# Reading a minibinder's interface with a lasso peptide biosynthesis B2 protein

Our starting design is a 68-residue minibinder that lays two helices against its target, the lasso peptide biosynthesis B2 protein from Gammaproteobacteria.

Target: MLRKLKTFQALPSEQKRLFLQAYRLLGTMRFAILTRKFKSLVSGLELHREAYEQQPLTEEDLATAHQIGWAVRKAAQFTPWQSTCLVQVLAAQHMLYQRGIAGAFYLGATNAGKSEQQQTLSAHAWLKCNRDFITGEPGHEQFTVVSTFSWL

Starting binder: LLPQVLNLEKKIRIKKNFIDGFRARRKNGIPVSPTQKEFYGAFKELYPIDKADLKELEAEYAIELANQ

Predicted starting complex, target first:
């Protein structure tokens, strides 16, 4: 505990602010997912049924996006609730949108069953800005994109 | 075959696979992990859209195939 507090206190002020904002939003988004319809959580986003190609970002915006990704992933390690991949995507999306940084997140699915009668759907979510993964990169290759949501 | 026909076949296959997987999950029980439970809720809300999309894709495919 003391070692992690000292590590946090040694962070640059901007990383501290992003970490604390991410921590709060992970809680807010966890609560929202449990209490609201998914459609209402994404109502301000554009749903794409086909492949979506993102626009390039400035170097500054992309650097900020990566800092946000770090903050969300790091904060998720310390939340007392389950900060799932979907919770992390929604938290990161909110932080990016607040700063006018465009991006998209993806809902992926794969069937884990060995036959049609025993197939079960597994799912994952990840977020990208331009071509860069911001959250959810590990294991995303195993899933087929079924929905894409973009902003800006 | 034209590239449009091949592209439509791919889209139909992907959409059918998702729809079949969702139906199987619904039949076999709702997932217990927090992550999969959240996705089940999301996919349940999106499922009518995906069914309508499949119907449109199949109609488009039939038209494109007939034009071959």
């Amino acid at each position: 505990m003391l070692r992690k507090l000292k590590t946090f206190q040694a962070l640059p002020s901007e990383q501290k602010r992003l970490f604390l904002q991410a921590y709060r939003l992970l809680g807010t988004m966890r609560f929202a997912i449990l209490t609201r319809k998914f459609k209402s959580l994404v109502s301000g986003l554009e749903l794409h049924r086909e492949a979506y190609e993102q626009q390039p970002l400035t170097e500054e915006d992309l650097a900020t996006a990566h800092q946000i990704g770090w903050a969300v992933r790091k904060a998720a390690q310390f939340t007392p609730w389950q900060s799932t991949c979907l919770v992390q995507v929604l938290a990161a999306q909110h932080m990016l949108y607040q700063r006018g940084i465009a991006g998209a997140f993806y809902l992926g699915a794969t069937n884990a069953g060995k036959s049609e009668q025993q197939q079960t759907l597994s799912a994952h979510a990840w977020l990208k800005c331009n071509r860069d993964f911001i959250t959810g990169e590990p294991g995303h290759e195993q899933f087929t994109v079924v929905s894409t949501f973009s902003w800006l | 075959l034209l590239p449009q026909v091949l592209n439509l076949e791919k889209k139909i296959r992907i959409k059918k696979n998702f729809i079949d997987g969702f139906r199987a999950r619904r039949k076999n029980g709702i997932p217990v992990s927090p992550t999969q439970k959240e996705f089940y809720g999301a996919f349940k809300e999106l499922y009518p859209i995906d069914k309508a999309d499949l119907k449109e894709l199949e109609a488009e495919y039939a038209i494109e195939l007939a034009n071959q």

On the binder's second helix, F39 and F43 rest against a largely hydrophobic surface that includes target L107 and A123. Binder E38 and D53 form salt bridges with target R30 and R49, respectively. From the first helix, I14 meets target T144, while F18 meets target L121 and V146. Mutations are always in the binder.

Every structure here is modelled, and every verdict on binding is a prediction from those models, not a measurement.

## Round 1: F22V and R23E

Q: On the first helix, F22 grazes target L121, and R23 has no lasting contact. What follows from F22V with R23E?

A: Predicted binding is weaker, so the starting design remains the current lead. V22 still grazes target L121, and E23 finds no partner. The contacts do not explain the decline.

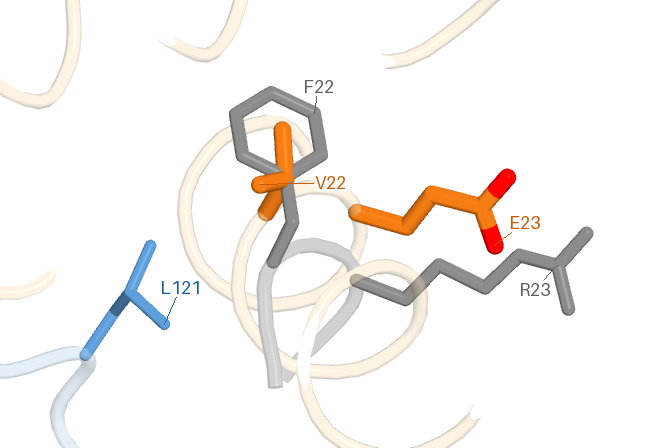
F22V and R23E near target L121, with old side chains gray, new ones orange and target residues blue. These views use one predicted model apiece and draw its polar contacts as dashes; some don't hold up in repeat predictions, and the text doesn't count them.

## Round 2: P34E

Q: P34, on the second helix, leans against target Q82. What does P34E do?

A: Predicted binding improves, and the mutation is carried forward. E34 keeps that contact and adds a salt bridge to target R30. This arginine already pairs with binder E38, and it likely benefits from a second acidic partner.

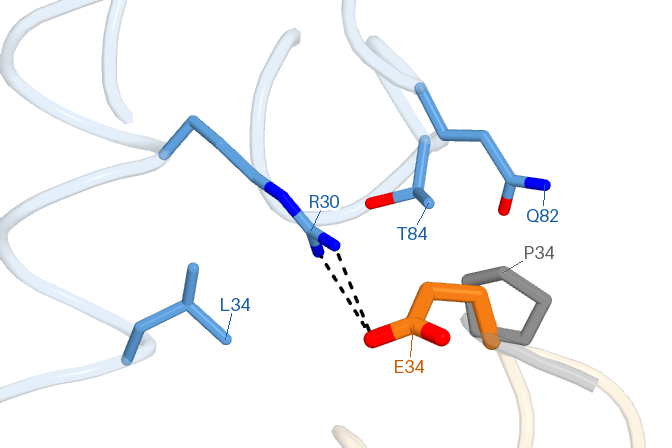
P34E beside target R30, Q82 and T84.

## Round 3: K15F

Q: K15, on the first helix, only brushes target V146. How does K15F fare?

A: Predicted binding is much stronger, and F15 joins the current lead. The ring settles against target V146, as do binder K11 and I14. K11 also trades its salt bridge with target E50 for a hydrogen bond to the backbone of target R49. A closer fit along the target's strand may contribute, though several contacts shift together.

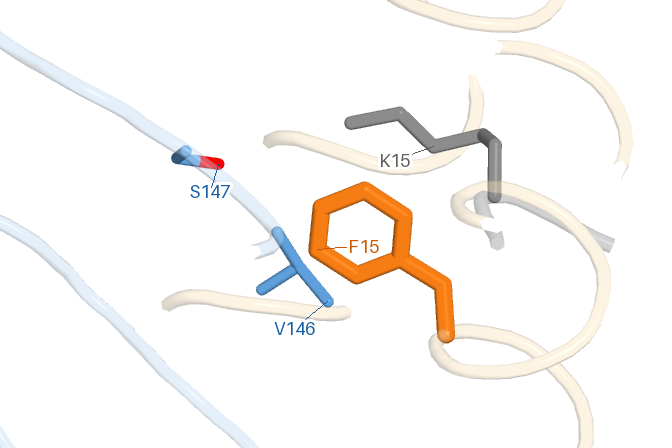
K15F near target V146 and S147, with the old binder laid onto the new pose.

## Round 4: E45Q and L46M

Q: On the second helix, E45 lies against target K37, F38 and K39, hydrogen bonding to the backbone of the last two. L46 touches target F38 and F149. What comes of E45Q with L46M?

A: Predicted binding is essentially unchanged, and neither is kept. Q45 preserves the backbone bonds, while M46 holds both aromatic contacts and reaches target L47. Hydrogen bonding may matter more than charge at position 45.

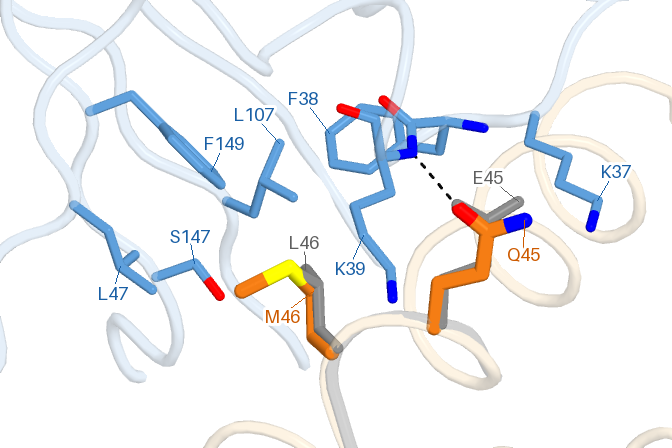
E45Q and L46M among target K37, F38, K39, L47 and F149.

## Round 5: F18N and F43Y

Q: F18 touches target L121 and A123, and F43 covers target L107, A109, A123 and V146. What happens with the more polar pair F18N and F43Y?

A: The pair is predicted to destabilize the complex and is dropped. N18 retains only target L121. Y43 hydrogen bonds to the backbone of target G108 but, of its old partners, keeps only V146. Lost hydrophobic packing probably outweighs the new bond, though the blame cannot be divided.

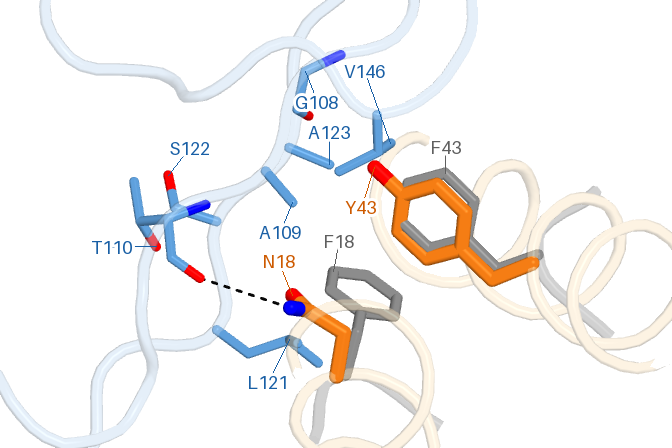
F18N and F43Y with target G108, L121, A123 and V146.

## Round 6: F18V

Q: Consider F18 alone, spanning target L121 and A123. Where does F18V leave us?

A: Predicted binding is reduced, so F18 stays. V18 reaches only target L121, and binder F22 and Q36 lose their hold on that leucine. Being hydrophobic seems insufficient here without the ring's reach.

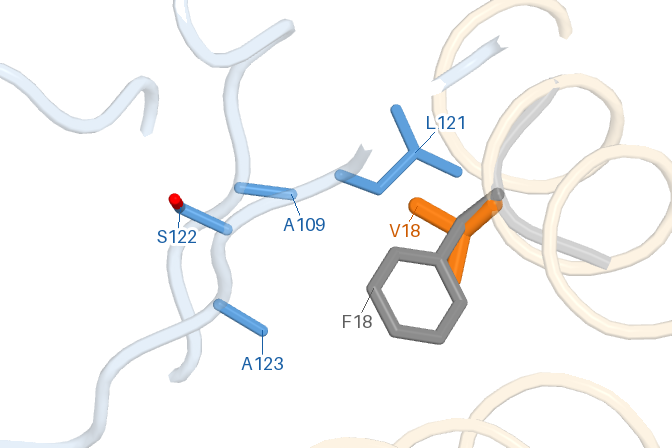
F18V beside target A109, L121, S122 and A123.

## Round 7: K10E and F15Y

Q: On the first helix, K10 skims target T144, and F15 rests on target V146. What should we expect of K10E with F15Y?

A: Predicted binding holds about level, and the current lead stands. E10 hydrogen bonds to target N111. Y15 keeps the packing and adds hydrogen bonds to target S147 and the V146 backbone. Such bonds may only repay the cost of taking polar groups out of water.

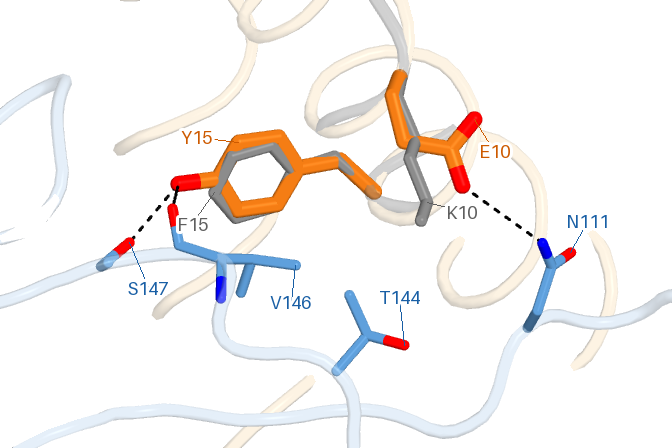
K10E and F15Y with target N111, T144, V146 and S147.

## Round 8: I14M and N28S

Q: I14 touches target T144 and V146, while N28, further along the same helix, has no regular partner. How do I14M and N28S play out?

A: There is little change in predicted binding, and neither is adopted. M14 additionally reaches target A109, and S28 remains unengaged. Methionine appears to be an even exchange for isoleucine.

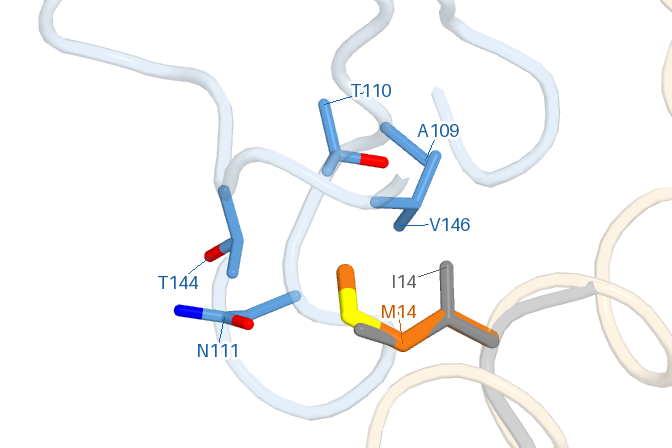
I14M near target A109, T144 and V146.

## Round 9: E34I and E45R

Q: E34 pairs with target R30, and E45 bonds to the backbone of target F38 and K39. What results from E34I with E45R?

A: Predicted binding is far weaker, and both glutamates stay. The variant cannot be placed reliably, so its contacts are unknown. Plausibly, isoleucine forfeits the salt bridge while arginine brings positive charge toward target K37 and K39, but the effects are not separated.

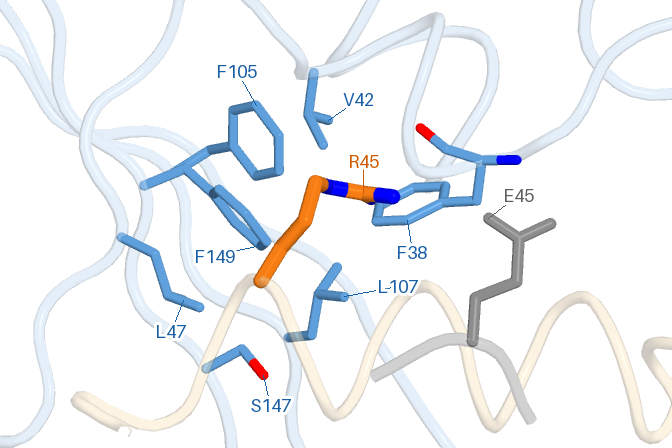
E45R near target F38, L47 and F149, with the variant laid onto the earlier design's pose.

## Round 10: I14T

Q: Return to I14, against target T144 and V146. What is the effect of I14T, a smaller, more polar choice?

A: Predicted binding stays about the same, as does the current lead's I14. T14 touches target A109 and V146, suggesting that this spot can accommodate a hydroxyl group.

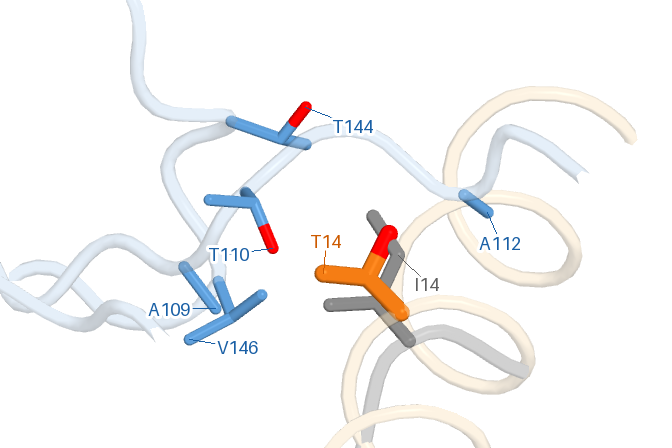
I14T beside target A109, T144 and V146.

## Round 11: R25S

Q: R25, on the first helix, lies against target L121. What does shortening it through R25S do?

A: It leaves predicted binding roughly unchanged and is not kept. S25 scarcely reaches target L121, and binder F22 loses its packing there. Those contacts seem to contribute little.

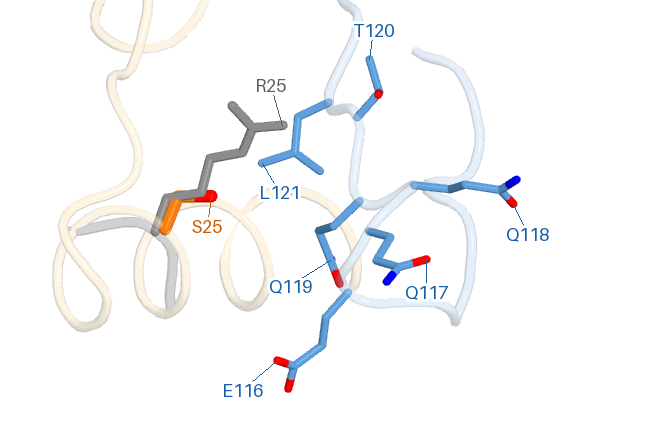
R25S near target Q119, T120 and L121.

## Round 12: K11E and F15K

Q: On the first helix, K11 bonds to the backbone of target R49, and both K11 and F15 touch target V146. What about K11E with F15K?

A: The pair is predicted to stabilize the complex, and both enter the current lead. Each new residue touches target V146, and K15 hydrogen bonds to its backbone and to target S147.

Notice that this design differs from the round 2 lead only by K11E, so glutamate is favored at 11 when 15 is lysine. Removing repulsion between lysines one helical turn apart may help K15 settle against the strand.

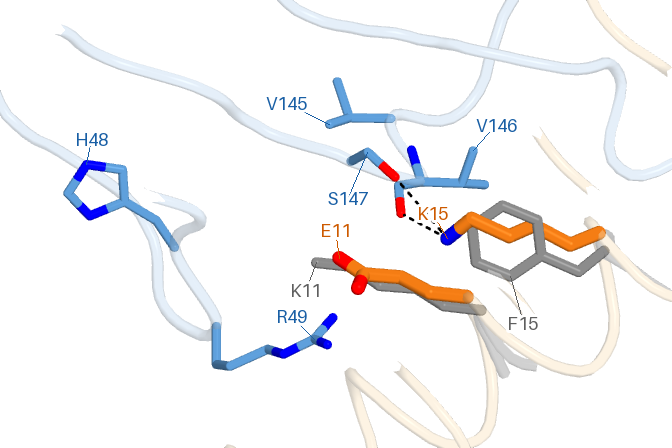
K11E and F15K with target R49, V146 and S147.

## Round 13: I14G

Q: I14 now touches target A109, N111, T144 and V146. What happens when I14G removes the side chain?

A: Predicted binding hardly moves, and the current lead is retained. G14 only brushes target A109 and V146. New contacts may compensate, since binder N7 bonds to the backbone of target R49 and binder K10 meets target T144.

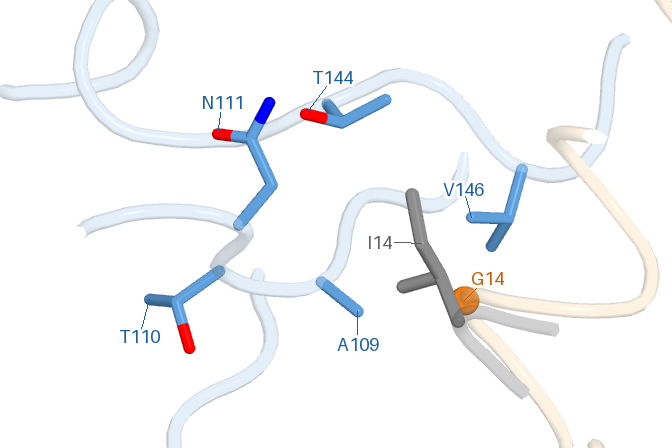
I14G among target A109, N111, T144 and V146.

## Round 14: I14V and E45I

Q: I14 occupies that same patch, while E45 bonds to the backbone of target F38 and K39. How does I14V with E45I turn out?

A: Predicted binding is sharply reduced, and the pair is discarded. No dependable pose emerges. Because position 14 tolerates even glycine, suspicion falls on E45I, whose side chain cannot hydrogen bond, although it is not tested alone.

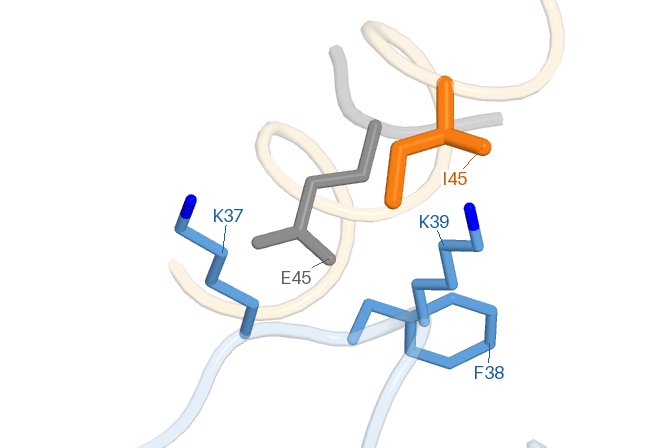
E45I beside target K37, F38 and K39.

## Round 15: R25M

Q: R25 still rests on target L121. What does the long, uncharged replacement R25M bring?

A: Predicted binding is effectively unchanged, so R25 remains. M25 keeps the leucine contact, which probably needs no positive charge.

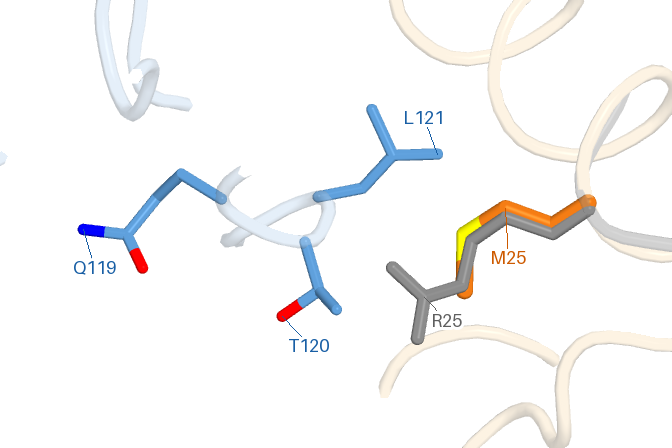
R25M near target Q119, T120 and L121.

## Round 16: E11K and K15I

Q: E11 and K15 both touch target V146, with K15 bonding to its backbone and to target S147. What follows from E11K with K15I?

A: The pair is predicted to destabilize the complex greatly and is left behind. K11 bonds to the backbone of target R49 and V145. I15 touches target V146 without lysine's hydrogen bonds, and binder D50 loses its salt bridge to target R49. These losses may explain the drop, but neither mutation can be blamed alone.

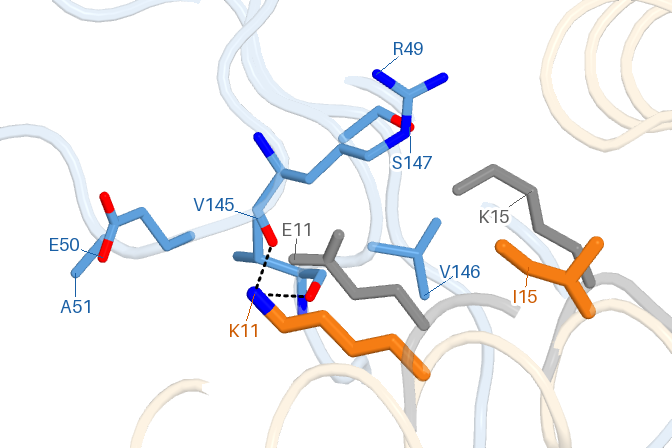
E11K and K15I with target R49, V145, V146 and S147.

## The design with K11E and P34E

The best design overall comes from round 12, with predicted binding far stronger than at the start and a confidently modelled interface. It carries just K11E and P34E, since position 15 returns to lysine.

Final binder: LLPQVLNLEKEIRIKKNFIDGFRARRKNGIPVSETQKEFYGAFKELYPIDKADLKELEAEYAIELANQ

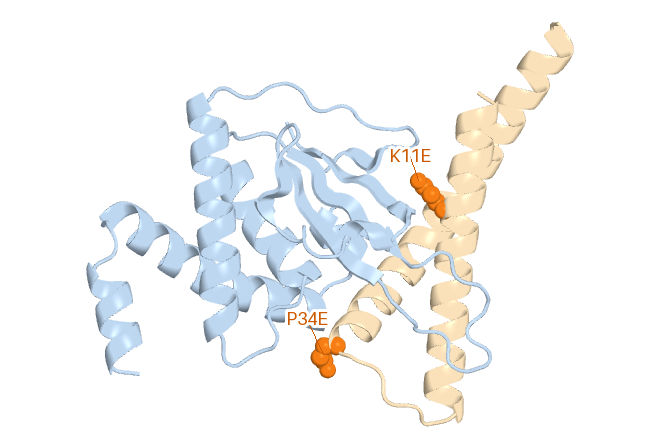
The whole final complex, with the target pale blue, the binder pale orange, and the K11E and P34E side chains as orange spheres.

So what does this target want? The predictions favor a hydrophobic center, with binder F18, F39 and F43 covering the surface around target L107, L121 and A123. The evidence for a large ring is direct at 18, comes only from a paired mutation at 43, and rests on contacts alone at 39.

Around that center, they favor acidic side chains facing the target's arginines: binder E34 and E38 at target R30, and binder D50 and D53 at target R49, though only E34 is tested. Position 45 appears to need a hydrogen-bonding partner for the target backbone, such as glutamate or glutamine. Along target V146 and S147, the preferred binder pairing is E11 with K15, while an aromatic residue suits 15 when 11 is lysine.

Binder positions 14 and 25 tolerate variety without a predicted gain. The models argue against shrinking F18 and against the pairs F22V with R23E, F18N with F43Y, and E11K with K15I. Arginine and isoleucine at 45 are probably also best avoided.